The target was a phosphoglycerate mutase family protein from Enterobacteriaceae.

Target sequence: MEITLVRHGKPDLKKSGRVNATGMREWVSAYDASRISGSPASAAKAACQNSNLIVSSPLPRAVSSLHTLGVKPNFILNELSEAPLPIFNVPAIKLPPSLWLVFFRLLWLAGASSKSESCADAQQRAKRVADHLTALAHEHEQVFSMGHGIMNKLIAKELERAGWKKVTDGESGYWGTVRYALPTF

Starting minibinder sequence: DDALVYAAYLAVLRGASPEEARELRAIYARYLRRRRSGAESPEAVMHRFLREVISWRFGSPFSGSDAL

Backbone model:
């Protein structure tokens, strides 16, 4: 049986200039509301065509990626949602959103959380998702999961802890695809 | 921009064991070399740094990662 983890395609979002923390909150809100543009990577398309069950994050960029593949999800798993980015007020500083992402994600890795999900909480959620995908794979054999960059990495680690073996190396970026197999000896 | 990256790096480093800290310092040293070389944009180098820190923290089932 196999589980394939796929990251959504490129969000259709206009390039921004430098913004303060309030502008970064607005940018993240726009990102979360956006659909994707462009074409699917061949590995993601092939994995989708070979799947028996398609599960997806509820976020527009994940659902839009499945629509681009010409399919609908069989299930929406709310816990497939991306780990939220904590945003802290940093007075008198403006950065491009891409650099704010680096800074706040590093703080999140260091254990910072305000009222958002901590790194530790996201790891526990990733374990629950890995267990759920494993149960679906026992029933359906070939599971395709449309998700997000951080959460897919956390879920992949939990699948490996549970005995799943990586069949292909994961690719970074939009449409990044990794396959896991569980031996049925 | 580099000052913010350094401050965040120190925050991550404080949570690391001595063995883990050695690896993280090597990642930061590569970041500094790439920044000095000018071969890549500051944005690309900073995102590569984040990717390497995430892989250090969680392992590397993917060849890279993104913040969202």

All structures and changes in binding described here were predicted, not measured.

## Mutant 1: D66E and A67V

D66E and A67V, in the binder's terminal loop, reduced predicted binding relative to the starting design. Glu66 kept the hydrogen bond to the backbone of target Gly173 but lost Asp66's salt bridge to target Arg7, while Val67 reproduced alanine's contacts. The longer acid may have been poorly placed, although the two replacements were not separated.

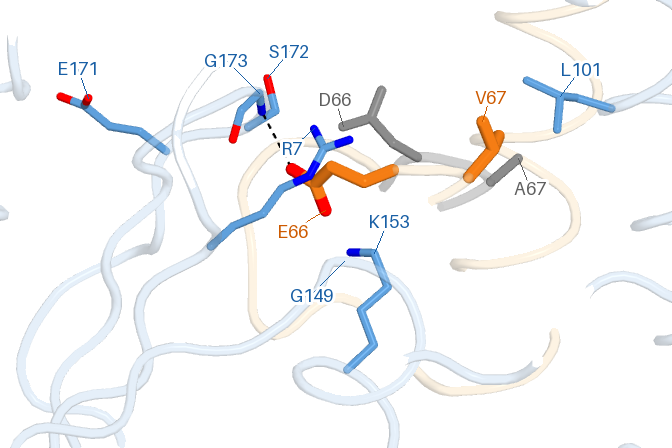
D66E and A67V are shown with old side chains in gray, new ones in orange, and target residues including Arg7, Leu101 and Gly173 in blue. Here and below, any dashes link polar atoms that lie close in one sampled model; the discussion ignores those that don't recur across predictions.

## Mutant 2: L68H

L68H, at the binder's last residue, improved predicted binding and became the running best. Histidine stayed against target Tyr31 and Leu101, gave up leucine's contacts with Arg7 and Trp27, and hydrogen-bonded to Tyr31 and Asp32. A polar ring plausibly suited this partly acidic site. The binder also shifted, and its Glu43 gained a salt bridge to target Arg18, so the benefit may not have been purely local.

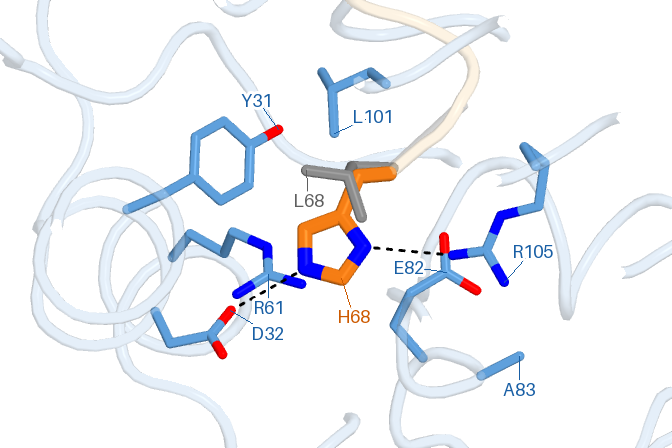
L68H is shown with target Tyr31, Asp32 and Leu101.

## Mutant 3: L50I and S65N

Combining L50I in helix 3 with S65N in the terminal loop was predicted to diminish binding. Ile50 exchanged target Phe103 for Arg105 and Leu106, while Asn65 lost serine's backbone hydrogen bond to target Arg7 and its contact with Tyr174. The binder moved and its Glu43 lost the salt bridge, leaving several possible causes.

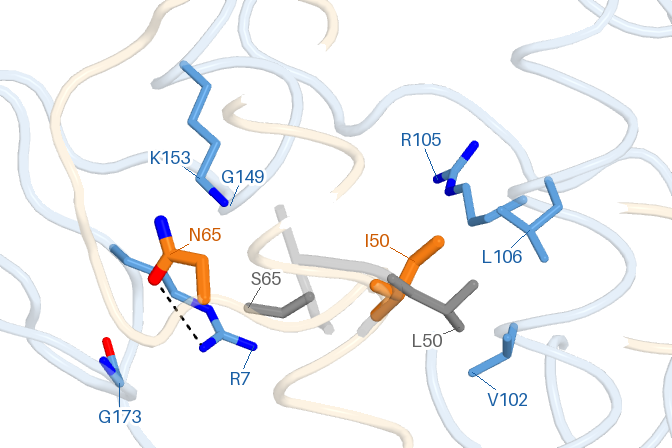
L50I and S65N are shown near target Arg7, Val102 and Leu106, with the old binder overlaid on the new pose.

## Mutant 4: A8L and A11R

The helix 1 replacements A8L and A11R reduced predicted binding. Leu8 reached beyond target Phe103 to Leu106 and Leu107, and Arg11 hydrogen-bonded to the backbone of target Gly111, whereas alanine had made little contact. Binder Val12 lost target Leu106, but the mostly added contacts did not explain the decline.

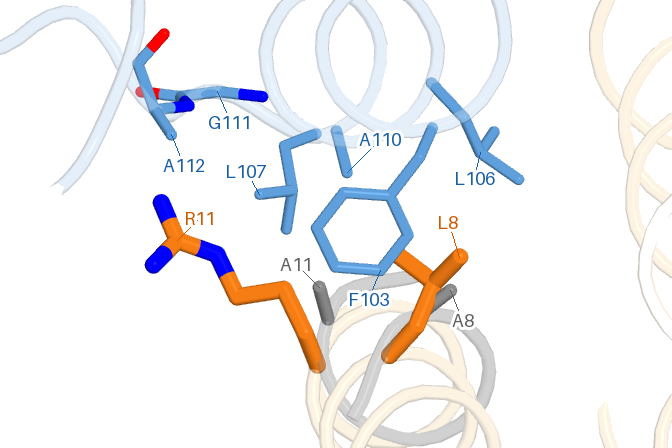
A8L and A11R are shown with target Phe103, Leu106, Leu107 and Gly111.

## Mutant 5: S65E and H68Y

Predicted binding improved with the loop replacements S65E and H68Y, and both were carried forward. Glu65 kept the backbone hydrogen bond to target Arg7, adding contact with Gly173 and a hydrogen bond to the Tyr174 backbone. Tyr68 preserved histidine's hydrogen bonds and also reached target Val28, Glu82, Pro84 and Leu85. The larger ring probably filled the site more fully, though either replacement could have supplied the gain.

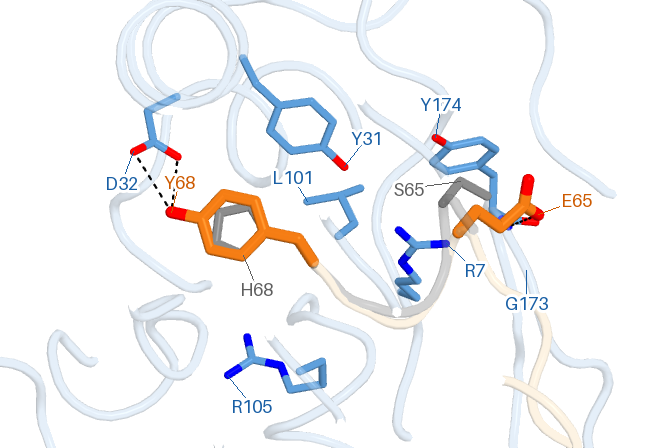
S65E and H68Y are shown with target Arg7, Tyr31, Asp32 and Tyr174.

## Mutant 6: L4W

L4W, in helix 1, sharply reduced predicted binding. Tryptophan retained leucine's contacts with target Ile93 and Phe103 and added Val90, so no lost contact accounted for the result. The rigid indole may have fitted this hydrophobic patch less comfortably than leucine.

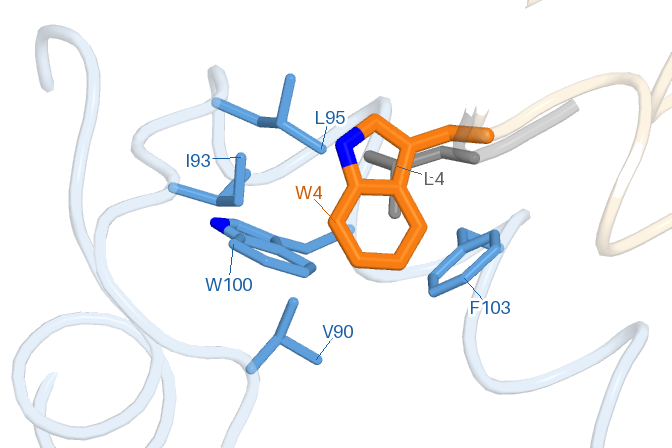
L4W is shown with target Val90, Ile93 and Phe103.

## Mutant 7: A11F and A67V

A11F in helix 1, together with A67V in the loop, was predicted to diminish binding. Phe11 lay against target Leu107, Ala110 and Ala112, a surface alanine had only grazed, and Val67 kept the existing partners. Binder Ser60 lost its hydrogen bond to target Lys153, and binder Tyr68 lost target Pro84, possibly offsetting the new packing.

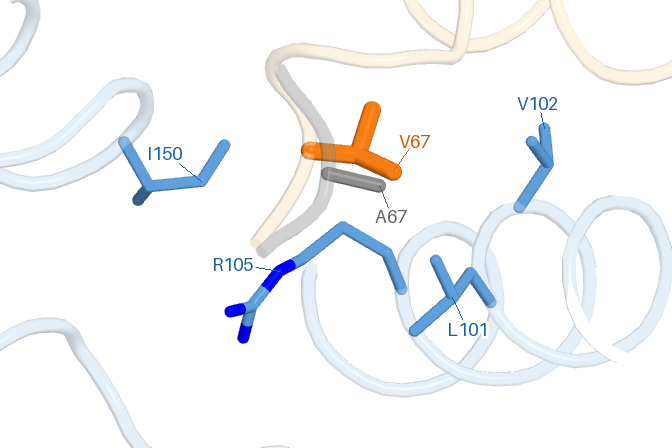
A67V is shown with target Leu101, Val102 and Arg105.

## Mutant 8: R57I and A67E

R57I in helix 3 and A67E in the loop greatly reduced predicted binding. Ile57 sat more closely against target Leu109 than arginine had. Glu67 kept alanine's contacts but brought a charge beside target Leu101 and Val102 without forming a salt bridge to Arg105. That may have been costly, as may binder Glu65's loss of packing against target Gly173 and Tyr174.

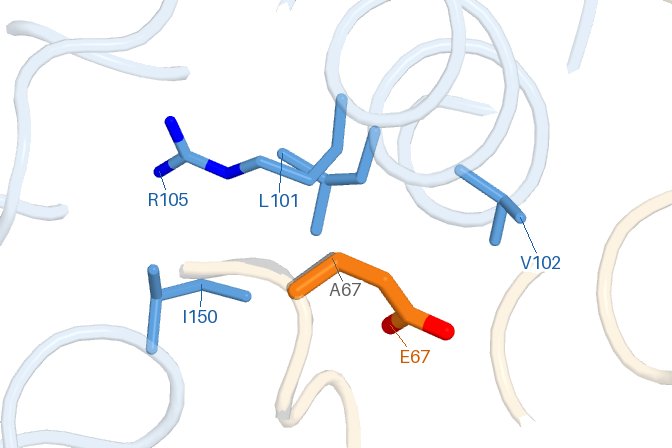
A67E is shown with target Leu101, Val102 and Arg105.

## Mutant 9: I54M

Predicted binding fell steeply with I54M, in helix 3. Methionine still met target Leu106 and Leu109 and added Arg105, so the contacts offered no clear explanation. Isoleucine's compact, branched shape may have suited the space between the helices better than a long, flexible chain.

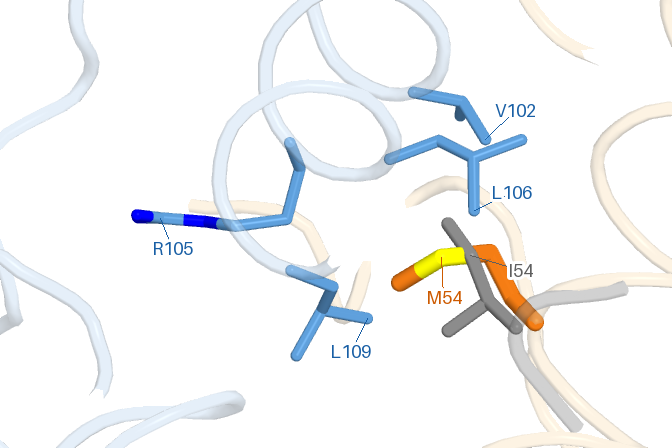
I54M is shown with target Arg105, Leu106 and Leu109.

## Mutant 10: R51V and F58M

R51V and F58M, both in helix 3, were predicted to boost binding and joined the running best. Position 51 only brushed target Val102 before and after. Met58 kept phenylalanine's contacts with target Leu109, Ile150 and Lys153, adding Leu154 and a backbone hydrogen bond to Lys157. Binder Ile54 also gained target Val102 and Arg105. A flexible side chain may have helped the helix settle here, but a contribution from Val51 could not be excluded.

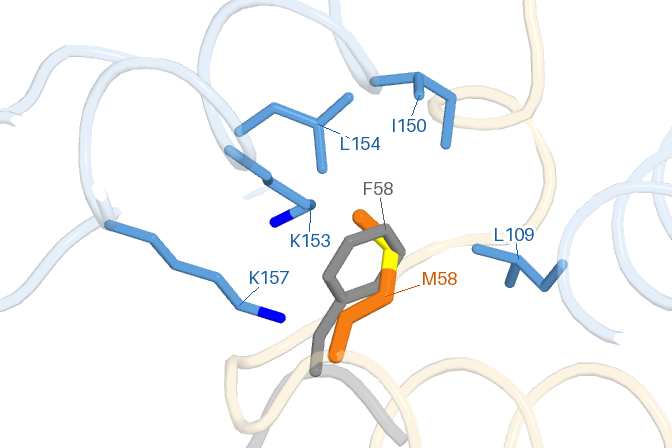
F58M is shown with target Leu109, Ile150, Leu154 and Lys157.

## Mutant 11: V53F

V53F, in helix 3, reduced predicted binding. Like valine, phenylalanine contacted only target Leu106. Some packing was gained elsewhere, but binder Ile54 lost target Val102, suggesting that the ring disturbed its neighbor without finding a new partner.

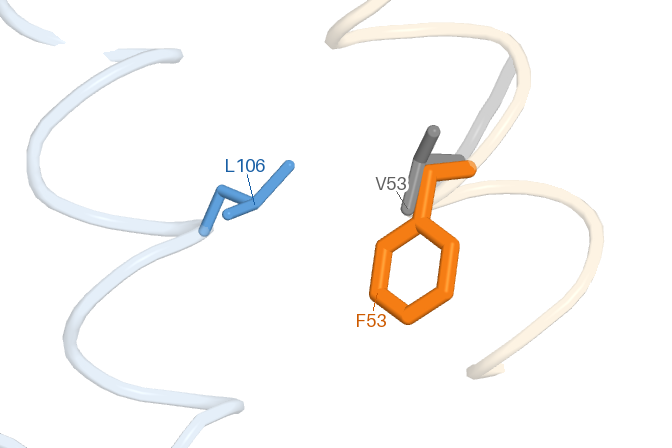
V53F is shown with target Leu106.

## Mutant 12: L4R

The helix 1 replacement L4R was predicted to diminish binding severely. Arginine kept target Ile93 but lost Phe103, as did binder Ala8 and Met46. A charged group probably disrupted this hydrophobic cluster. Taken with the tryptophan result, this suggested that the position needed both nonpolar character and moderate size.

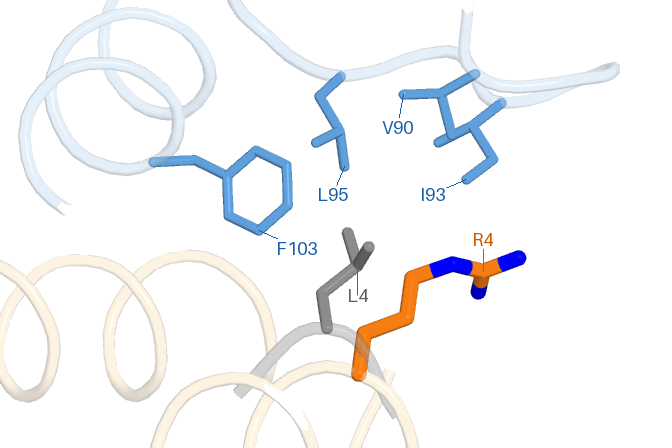
L4R is shown with target Ile93, Leu95 and Phe103.

## Mutant 13: L50I and G64L

Pairing L50I in helix 3 with G64L in the loop strongly reduced predicted binding. Ile50 added target Leu106, and Leu64 met target Ser98 and Val102, where glycine had hardly made contact. However, binder Ile54 and Ala67 lost their packing against target Arg105. The loop may have needed glycine's flexibility, although L50I had also appeared in an earlier unfavorable pair.

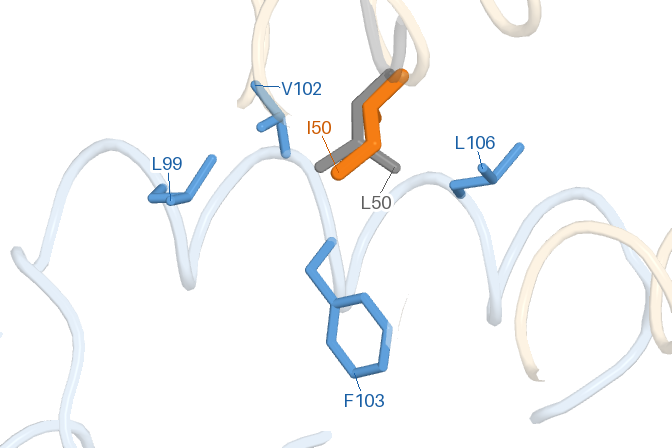
L50I is shown with target Val102, Phe103 and Leu106.

## Mutant 14: V12F and S60N

V12F in helix 1 and S60N in the loop caused a large drop in predicted binding. Phe12 extended from target Leu106 to Leu109 and Ala110, while Asn60 lost serine's hydrogen bond to target Lys153. Binder Ala8 and Met46 also parted from target Phe103. Either the added bulk or the missing bond could have been responsible.

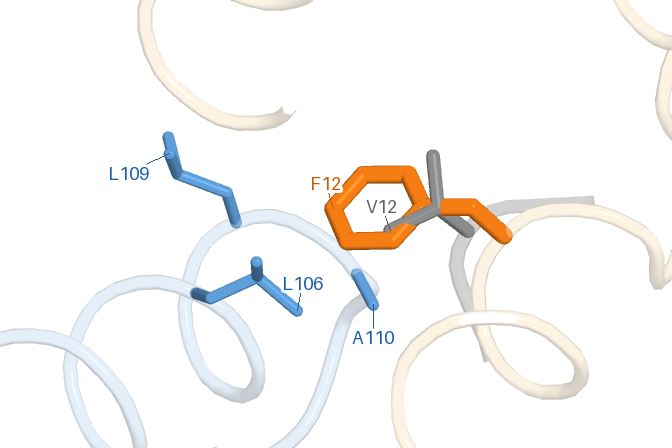
V12F is shown with target Leu106, Leu109 and Ala110.

## Mutant 15: F62Y and D66E

Predicted binding was reduced by the loop replacements F62Y and D66E. Tyr62 only skimmed target Ile150 and Lys153, against which phenylalanine had rested, perhaps because the hydroxyl was hard to accommodate. Glu66 formed a salt bridge with target Lys153 in place of Arg7. Both mutants containing D66E thus lost the Arg7 bridge, though neither isolated its cost.

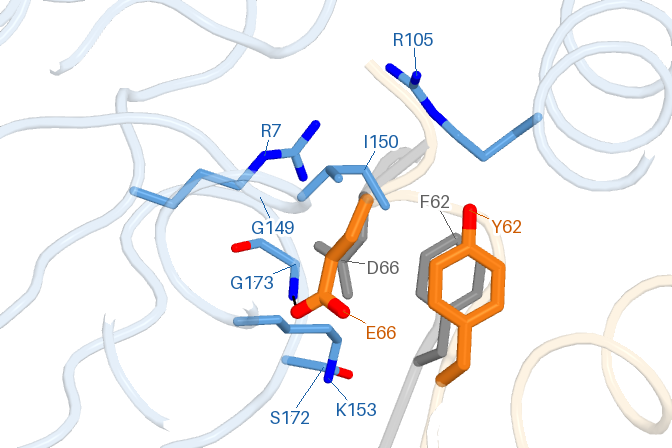
F62Y and D66E are shown with target Arg7, Ile150 and Lys153.

## Mutant 16: E43Q and E65Y

E43Q in helix 3 and E65Y in the loop were predicted to diminish binding. Neutral Gln43 stayed against target Pro96 and Leu99 but lost the Arg18 salt bridge. Tyr65 lost contact with target Gly173 and the hydrogen bond to the Tyr174 backbone. Each replacement removed a polar interaction, and either loss may have mattered.

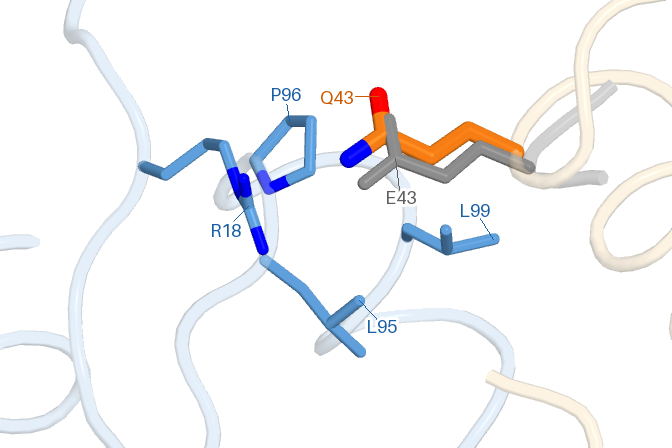
E43Q is shown with target Arg18, Pro96 and Leu99.

## Mutant 17: H47R and V53A

H47R and V53A, in helix 3, left predicted binding essentially unchanged and were not kept. Arg47 retained target Leu99 and added a hydrogen bond to Ser98, while Ala53 still reached target Leu106. Both replacements may have been tolerated, or a gain may have balanced a loss.

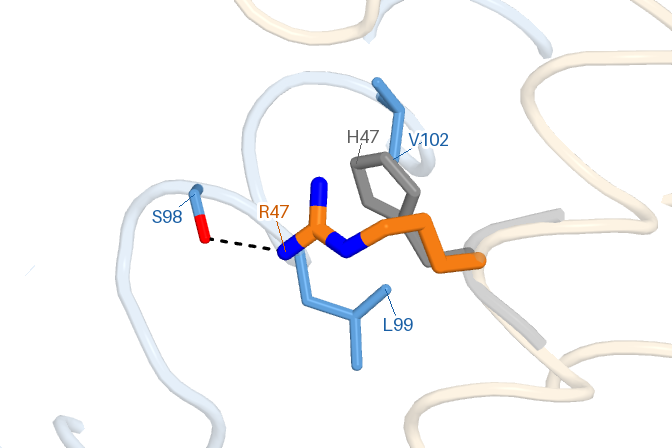
H47R is shown with target Ser98, Leu99 and Val102.

## The final design

The best design was mutant 10, which carried R51V, F58M, S65E and L68Y relative to the start. Its predicted binding was greatly improved, and its interface was modelled with confidence.

Final sequence: DDALVYAAYLAVLRGASPEEARELRAIYARYLRRRRSGAESPEAVMHRFLVEVISWRMGSPFSGEDAY

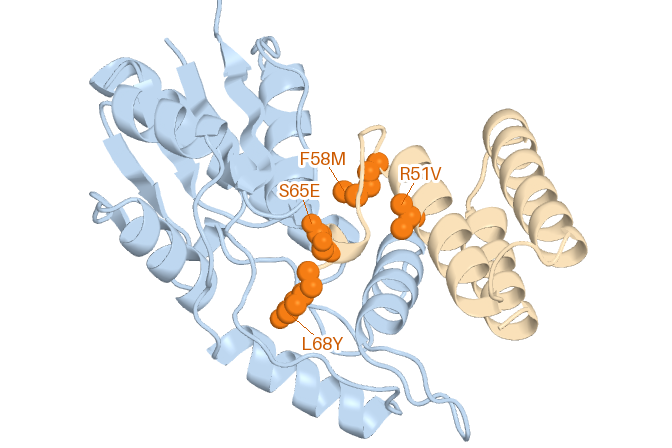
The final complex is shown with the target in pale blue, the binder in pale orange, and side chains that differ from the start as orange spheres.

## What the predictions favored

The predictions favored a hydrophobic face of small to medium side chains against the target helix running from Leu99 to Leu109. Binder Leu4, Ala8, Val12, Met46, Leu50, Val53 and Ile54 supplied it. Single replacements supported leucine over tryptophan or arginine at position 4, isoleucine over methionine at 54, and valine over phenylalanine at 53. Paired replacements were consistent with flexible Met58 and nonpolar Phe62 beside target Ile150 and Lys153.

Around that face, the favored design placed polar groups precisely. Binder position 68 preferred a ring able to lie against target Tyr31 and hydrogen-bond to Asp32. On evidence from pairs only, binder Glu43 suited target Arg18, the short Asp66 suited target Arg7, Glu65 suited the target's Tyr174 backbone, and Ser60 suited target Lys153.

The predictions disfavored pairs that enlarged binder positions 8, 11, 12, 64 or 67, or put isoleucine at 50, although the individual effects remained unresolved. Larger side chains often added contacts while predicted binding fell, so preserving the existing fit appeared to matter more than reaching extra target residues.